The nanobody covered a helical face of its target, a conjectural phosphate transport system regulator from Thermoproteaceae, possibly represented here by a single domain. The surface mixed acidic and basic side chains with a few exposed hydrophobic ones.

Target sequence: MRRLLDYAEEEIARRIREGAKMAVEALSAALTEEPKAESIREISSRIHELHYEISDLVMEAVARYSPVATDLRFLKGALFVSYDIYRVARYAYDIAVVVEKLGSGCWSRRVVEVGEVVKRMVSTSVEMFLNKDISRLKEVEELDDNVVDKAYESSLVDVLRGADRCKVMETVVLRLLERASDHAVYIANHAYYLVTGQVKRH

Starting nanobody: QVQLQESGGGLVQAGGSLRLSCAASGSPVSSYDMTWYRQAPGKQREWVATMTVGGRTVYASSVEGRFTLSRDNAKNTVYLQMNSLKPEDTAVYYCNLYRDGKDYWGQGTQVTVSS

Predicted complex (target, then binder):
Amino acid sequence: MRRLLDYAEEEIARRIREGAKMAVEALSAALTEEPKAESIREISSRIHELHYEISDLVMEAVARYSPVATDLRFLKGALFVSYDIYRVARYAYDIAVVVEKLGSGCWSRRVVEVGEVVKRMVSTSVEMFLNKDISRLKEVEELDDNVVDKAYESSLVDVLRGADRCKVMETVVLRLLERASDHAVYIANHAYYLVTGQVKRH
Amino acid sequence: QVQLQESGGGLVQAGGSLRLSCAASGSPVSSYDMTWYRQAPGKQREWVATMTVGGRTVYASSVEGRFTLSRDNAKNTVYLQMNSLKPEDTAVYYCNLYRDGKDYWGQGTQVTVSS
Repeated sequence: MRRLLDYAEEEIARRIREGAKMAVEALSAALTEEPKAESIREISSRIHELHYEISDLVMEAVARYSPVATDLRFLKGALFVSYDIYRVARYAYDIAVVVEKLGSGCWSRRVVEVGEVVKRMVSTSVEMFLNKDISRLKEVEELDDNVVDKAYESSLVDVLRGADRCKVMETVVLRLLERASDHAVYIANHAYYLVTGQVKRH
Repeated sequence: QVQLQESGGGLVQAGGSLRLSCAASGSPVSSYDMTWYRQAPGKQREWVATMTVGGRTVYASSVEGRFTLSRDNAKNTVYLQMNSLKPEDTAVYYCNLYRDGKDYWGQGTQVTVSS
């Protein structure tokens, strides 16, 4: 027999998955040659509304069902995960603004590569949380450290050696992608807490 | 429809080598991140290595220095060269392609390393 709490958690999970899909779409839209920053801002606003809806559902579930153990950790995590998803979409908007202002005639293979990695990290981290499966945690951490962070650091060295408009655009976008990937790592850490009851130690 | 087929597994003595192949259809391997995982009996599936779309490779610490990813775009195939194999490398090896928010999996290939 399914608990009423199970229905509540399913409704929360559905909204988290919807928000994650929209955040990945926002990143994809931001990483095109001519992004529409206003359209991406609208996507981020809808994700922010989802975060408030999830927050209300979480508070209702806590008040009605007195959840314990894994259920309580899921509800707590849902608050933070839904906010992290919103932050990813906000960084997508910031990227779109930078590309609109600086990106005319610029192309970067490195931005394309890192963009694909960050989208994968976001999707993977959200599925880890929703499926209670942390087997991909090290994958997320290694992609962050060895692709995303290193790409930004390398681009900064390139700018310091000889800046131009496209190199500056590239570095700023890579920094914003690095900030978005941080939130994917935060989501993965919430999945770790959900599964283990422990805070991830660094 | 994306389909992945792993091959190249088998029985090998410790210290030996194998090359695994992951042939893809329905999607270019050069356009998406390609990942190898492995699963030993009674254990959780573990990440082995990823090749990004840009060709950058990242390895789990347990295999770094012994395993090498490569790809052949003309054959639409990714390879995992496994050298200095250890009994601990015994597992079913799975290839993964990530596309548009979805993971695609092969059926796996068995690698057995005898002491």

Every structure and every verdict on binding here came from computation, with no experiment behind it. Residues are numbered sequentially along each chain, without an antibody numbering scheme. Mutated residues belong to the binder and their contact partners to the target. Each mutant was built on the running best and replaced it only by outperforming it.

G101P/D103M altered CDR3, where Gly101 grazed Ser123 and Asp103 formed a salt bridge with Arg136. The mutant underperformed badly in silico and could not be placed reliably on the target. A stiffened loop or the lost charge pair may have been responsible.

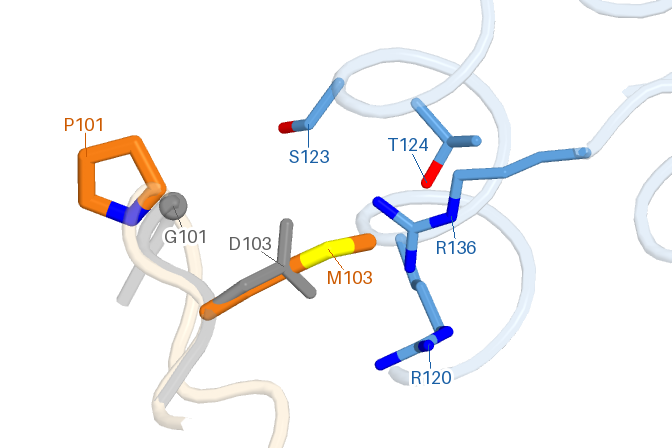
G101P/D103M laid onto the earlier pose near Ser123 and Arg136, with old side chains gray, new ones orange and target residues blue. Here and below, any dashes link polar atoms that lie close in one sampled model; the text counts only contacts that most of the models share.

In CDR2, T50Y/R56K replaced a threonine resting against Leu143 and an arginine that paired with Glu113 and touched Val147. It underperformed by a wide margin, with no dependable pose. Tyrosine may have been too bulky, and lysine, though still positive, has less reach and fewer hydrogen-bonding options than arginine.

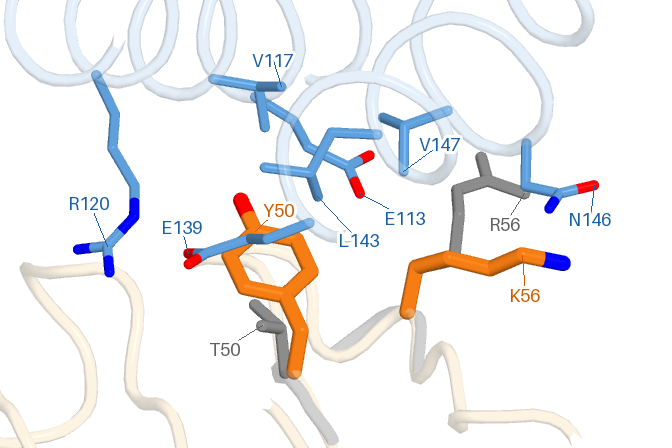
T50Y/R56K overlaid on the earlier pose, beside Glu113, Leu143 and Val147.

D33W/T35D changed CDR1, where Asp33 lightly brushed Glu116, Val117 and Arg120, and Thr35 hydrogen-bonded to Arg120. In silico it fell far short, and its placement was uncertain. Tryptophan could have crowded the helix, while Asp35 would have brought negative charge near Glu139 as well as the arginine.

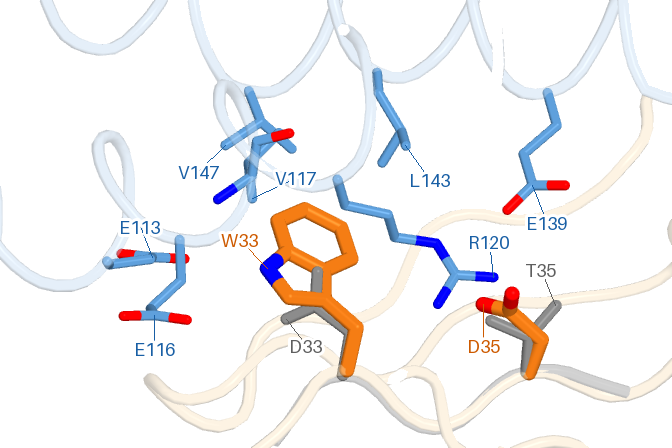
D33W/T35D overlaid on the earlier pose, near Glu116, Val117, Arg120 and Glu139.

T35S/T50D exchanged the threonines that met Arg120 and Leu143, respectively. This mutant also underperformed heavily, yielding no trustworthy complex. Serine kept a hydroxyl, so a charge against hydrophobic Leu143 was the likelier problem, though neither mutation was tested alone.

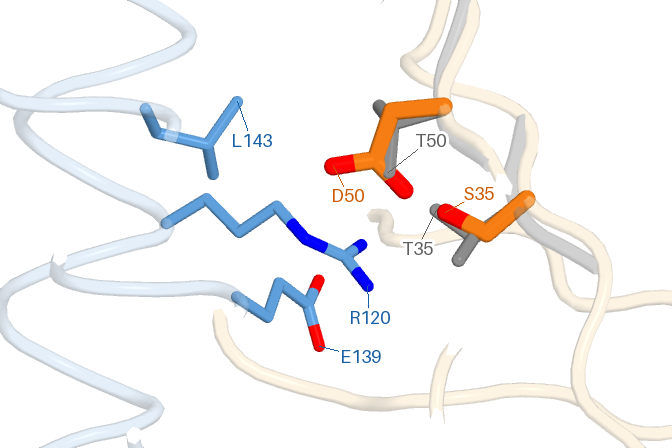
T35S/T50D overlaid on the earlier pose, beside Arg120 and Leu143.

V58L/Y98F involved CDR2's Val58, which lay against Glu142 and Asn146, and CDR3's Tyr98, which covered Lys119, Arg120 and Ser123 and hydrogen-bonded to that serine. Conservative as it looked, the pair greatly underperformed in silico. No reliable pose emerged to distinguish leucine's different shape from the missing hydroxyl as the cause.

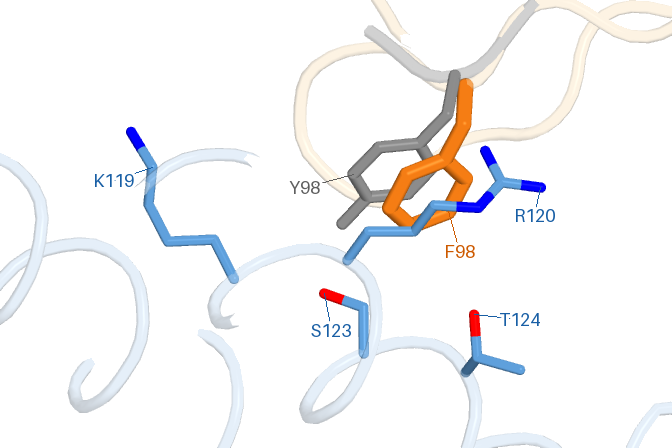
Y98F overlaid on the earlier pose, with Lys119, Arg120 and Ser123.

V58T/Y98D made the same two positions more polar, replacing the valine by Glu142 and the ring over Lys119 and Arg120. It underperformed severely and found no convincing pose. Aspartate might seem suited to basic neighbors, but it probably could not cover their aliphatic stems.

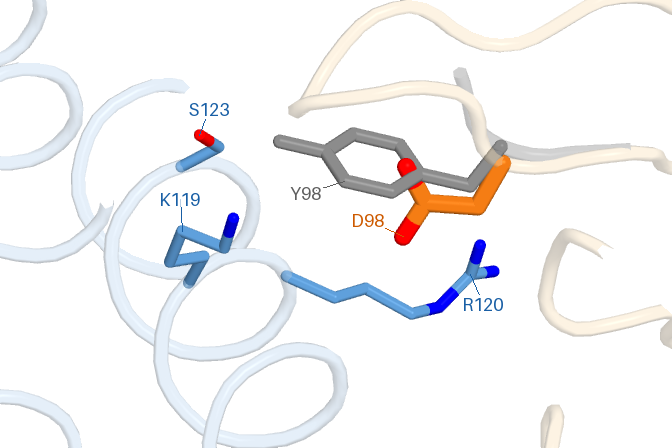
Y98D overlaid on the earlier pose, near Lys119, Arg120 and Ser123.

V53I added one carbon to a CDR2 side chain that leaned against Glu113 and Glu116. The mutant outperformed the start in silico and became the running best. Ile53 kept Glu113 and reached Val112 in place of Glu116, suggesting that the extra length found a better hydrophobic partner.

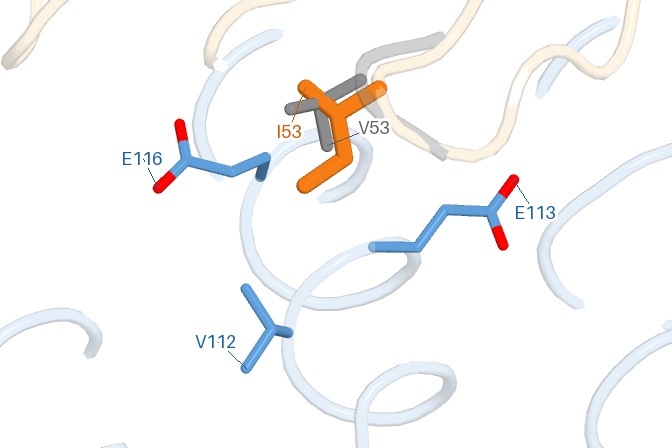
V53I among Val112, Glu113 and Glu116.

In that design, Tyr98 also hydrogen-bonded to the Lys119 backbone, and Asp103 bridged both Arg120 and Arg136. Y98D/D103G replaced both residues and substantially underperformed the running best. Its pose was unresolved, plausibly because the ring's coverage and both salt bridges disappeared together.

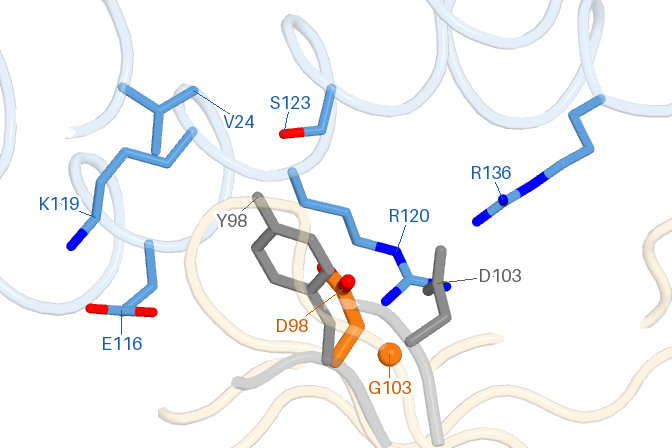
Y98D/D103G overlaid on the earlier pose, with Lys119, Arg120, Ser123 and Arg136.

G101S added a small side chain where glycine only skimmed Ser123. The result was a steep underperformance in silico, without a credible pose. So slight an original contact did not explain the loss.

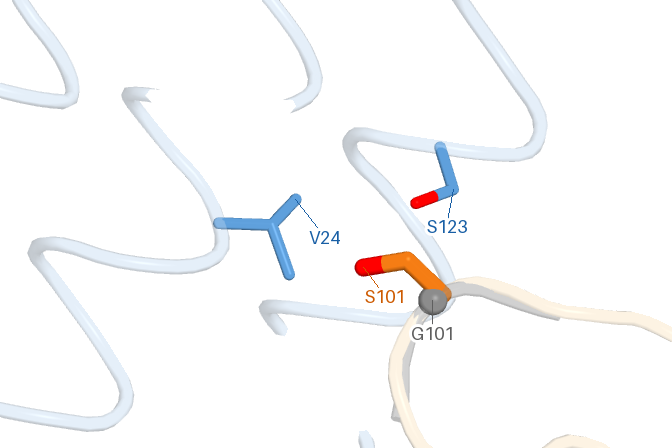
G101S overlaid on the earlier pose, near Val24 and Ser123.

T35M/T52K removed Thr35's hydrogen bond to Arg120 and replaced CDR2's Thr52, which hydrogen-bonded to Glu113 and nestled against Val117 and Val147. The mutant trailed far behind the running best and could not be positioned with confidence. Long side chains probably fitted poorly where short hydroxyl-bearing ones had served.

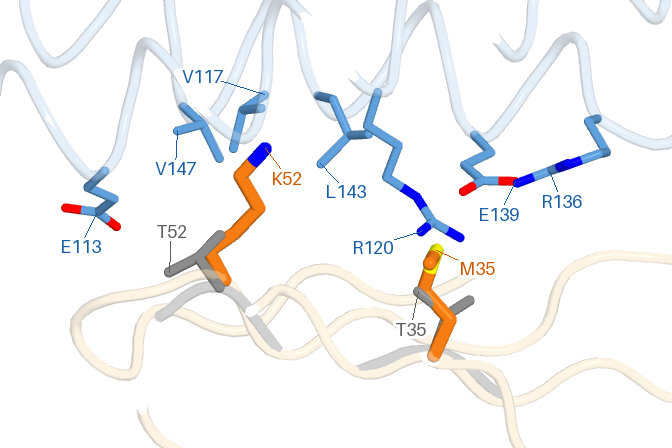
T35M/T52K overlaid on the earlier pose, near Glu113, Val117 and Arg120.

Y98L/D103Q exchanged the tyrosine along Lys119, Arg120 and Ser123 and the aspartate between the two arginines. It outperformed the running best in silico, and both mutations were carried forward. Leu98 covered the same three residues without hydrogen bonds, while Gln103 hydrogen-bonded to Ser123, Thr124 and Arg136. The binder's Asp33 also gained contact with Glu116, a hydrogen bond to the Val117 backbone, and another from its own backbone to Arg120. This redistributed network apparently outweighed the lost salt bridges, though neither mutation could be credited alone.

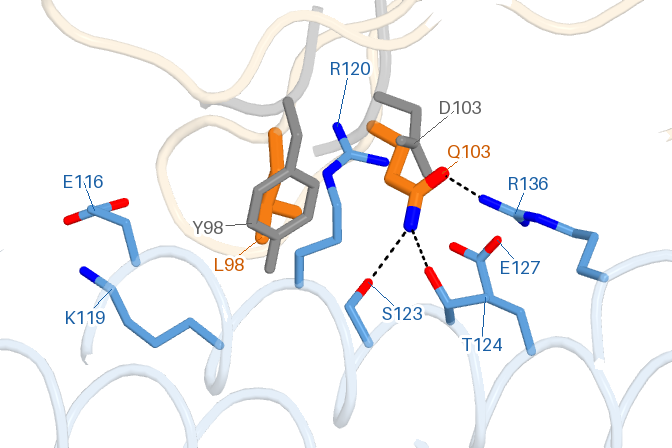
Y98L/D103Q with Lys119, Arg120, Ser123, Thr124 and Arg136.

T52V swapped a hydroxyl for a methyl at the residue touching Glu113, Val117 and Val147. Despite the nearly identical shape, it underperformed sharply in silico, leaving no reliable pose. This single mutation implicated the hydrogen bond to Glu113 as important.

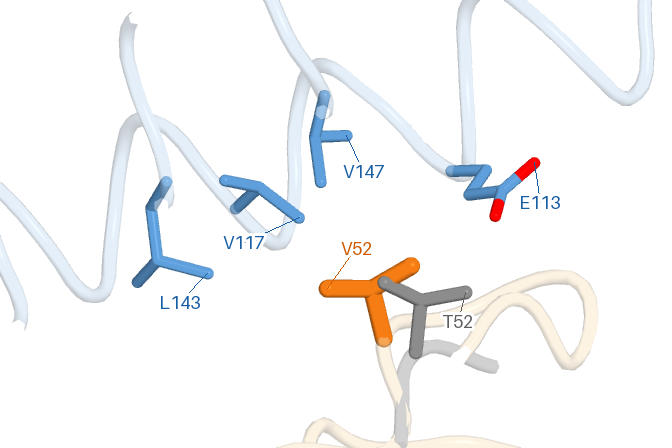
T52V overlaid on the earlier pose, with Glu113, Val117 and Val147.

R56P/L98V replaced the arginine paired with Glu113 and shortened the leucine lying over Lys119, Arg120 and Ser123. A large underperformance followed, with the docking left uncertain. Proline could not form the salt bridge, and valine may have lacked the necessary reach.

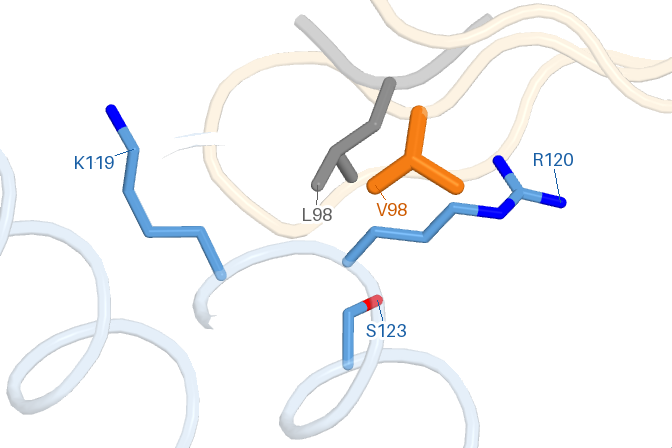
L98V beside Lys119, Arg120 and Ser123.

L98Y/Q103H restored tyrosine over Lys119 and Arg120 and replaced the glutamine bonded to Ser123, Thr124 and Arg136. In silico, it considerably underperformed the running best. Tyr98 recovered its former hydrogen bonds, but His103 made only glancing contacts, and the binder's Asp33 traded its recent gains for simple contact with Arg120. Since tyrosine had been tolerated earlier, histidine's failure to reproduce the polar network seemed the stronger explanation.

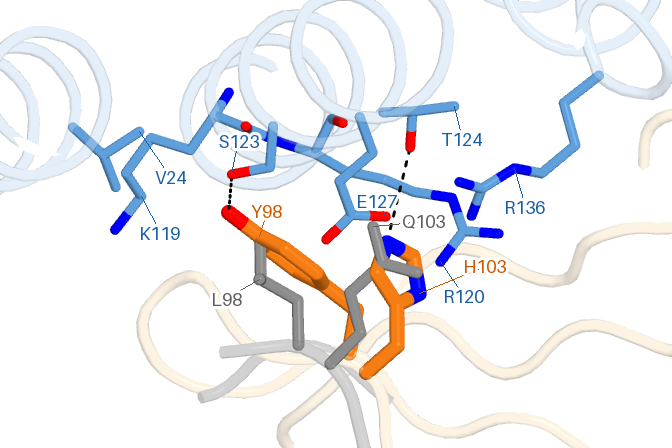
L98Y/Q103H near Lys119, Ser123, Thr124 and Arg136.

G55N/V58L combined a CDR2 glycine that had no persistent partner with the valine against Glu142 and Asn146. The pair underperformed markedly and gave no dependable complex. Both mutants containing Leu58 had now fared poorly, hinting at a shape mismatch, although losing glycine could also have strained the loop.

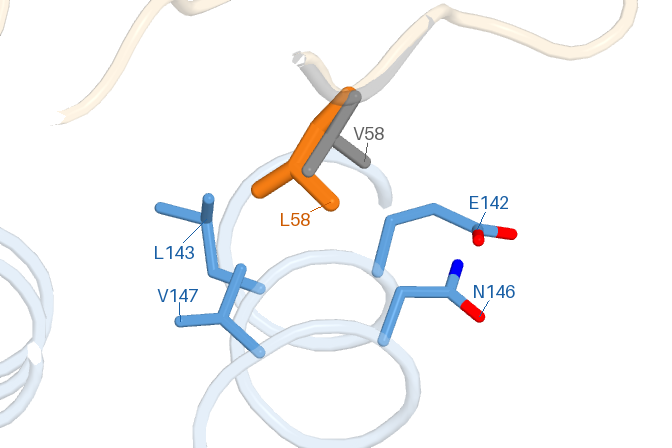
V58L overlaid on the earlier pose, beside Glu142 and Asn146.

Y32N/G101S changed a CDR1 tyrosine with no lasting target contact and the glycine that now brushed Val24 and Ser123. This mutant outperformed the running best in silico and took its place. Ser101 settled against Lys21 and Val24 on another helix, while Asn32 made no stable contact and the binder's Asp33 lost its backbone bond to Arg120. Because G101S had underperformed alone, its value apparently depended on Asn32, the intervening CDR3 mutations, or both.

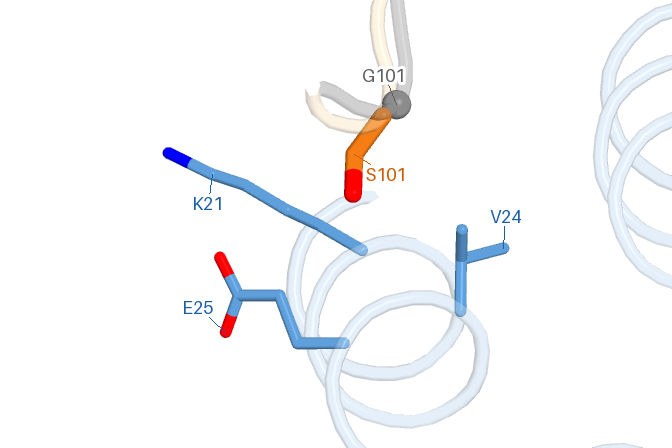
G101S next to Lys21, Val24 and Glu25.

V58I/L98F enlarged the valine at Glu142 and Asn146 and the leucine over Lys119, Arg120 and Ser123. It underperformed in silico, though less drastically than the other rejected mutants. Ile58 touched Asn146 and Val147 but left Glu142, and Phe98 kept leucine's partners. The binder's Asp33 lost Glu116 and Val117, and its Ser101 lost Val24, suggesting that the added bulk unsettled contacts elsewhere.

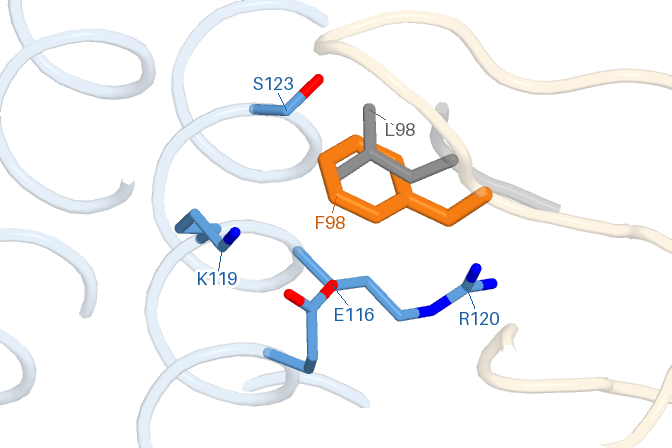
L98F with Glu116, Lys119, Arg120 and Ser123.

The best design overall carried Y32N/V53I/Y98L/G101S/D103Q. It far outperformed the start in silico, and its interface was predicted with confidence.

Final nanobody: QVQLQESGGGLVQAGGSLRLSCAASGSPVSSNDMTWYRQAPGKQREWVATMTIGGRTVYASSVEGRFTLSRDNAKNTVYLQMNSLKPEDTAVYYCNLLRDSKQYWGQGTQVTVSS

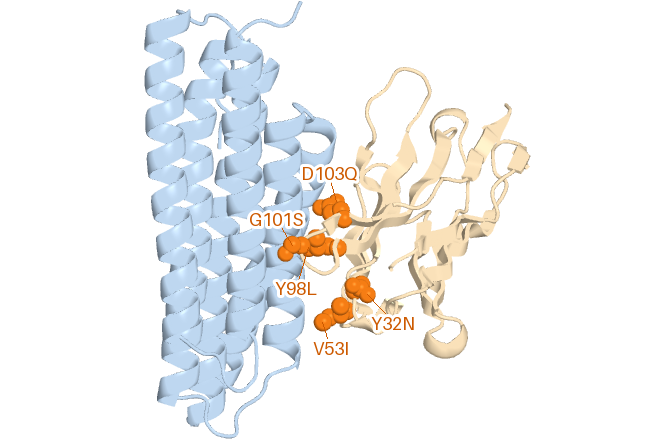
The final complex, with the target pale blue, the binder pale orange and the side chains that differ from the start as orange spheres.

The predictions favored a binder that surrounded the target's Arg120 and Arg136 with neutral polar groups. The binder's Thr35, Tyr37 and Asn96 hydrogen-bonded to Arg120, while Tyr37 and Gln103 engaged Arg136. Framework Tyr37 and Trp47 also covered the target's Glu139, although neither was varied. The target's Glu113 appeared to want a short hydroxyl donor at binder position 52, with Arg56 supplying a salt bridge alongside.

Elsewhere, the predictions favored closely sized side chains: the binder's Ile53 against Val112, Thr50 against Leu143, Val58 by Glu142 and Asn146, and Leu98 across Lys119 and Arg120. Ser101 suited the target's Lys21 and Val24 only in the later background. The clearest change to avoid was removing the hydroxyl at binder position 52. Bulk or added charge at 35 and 50, aspartate at 98, histidine at 103 and replacements for Val58 were also disfavored, but that evidence came from paired mutations and was less certain.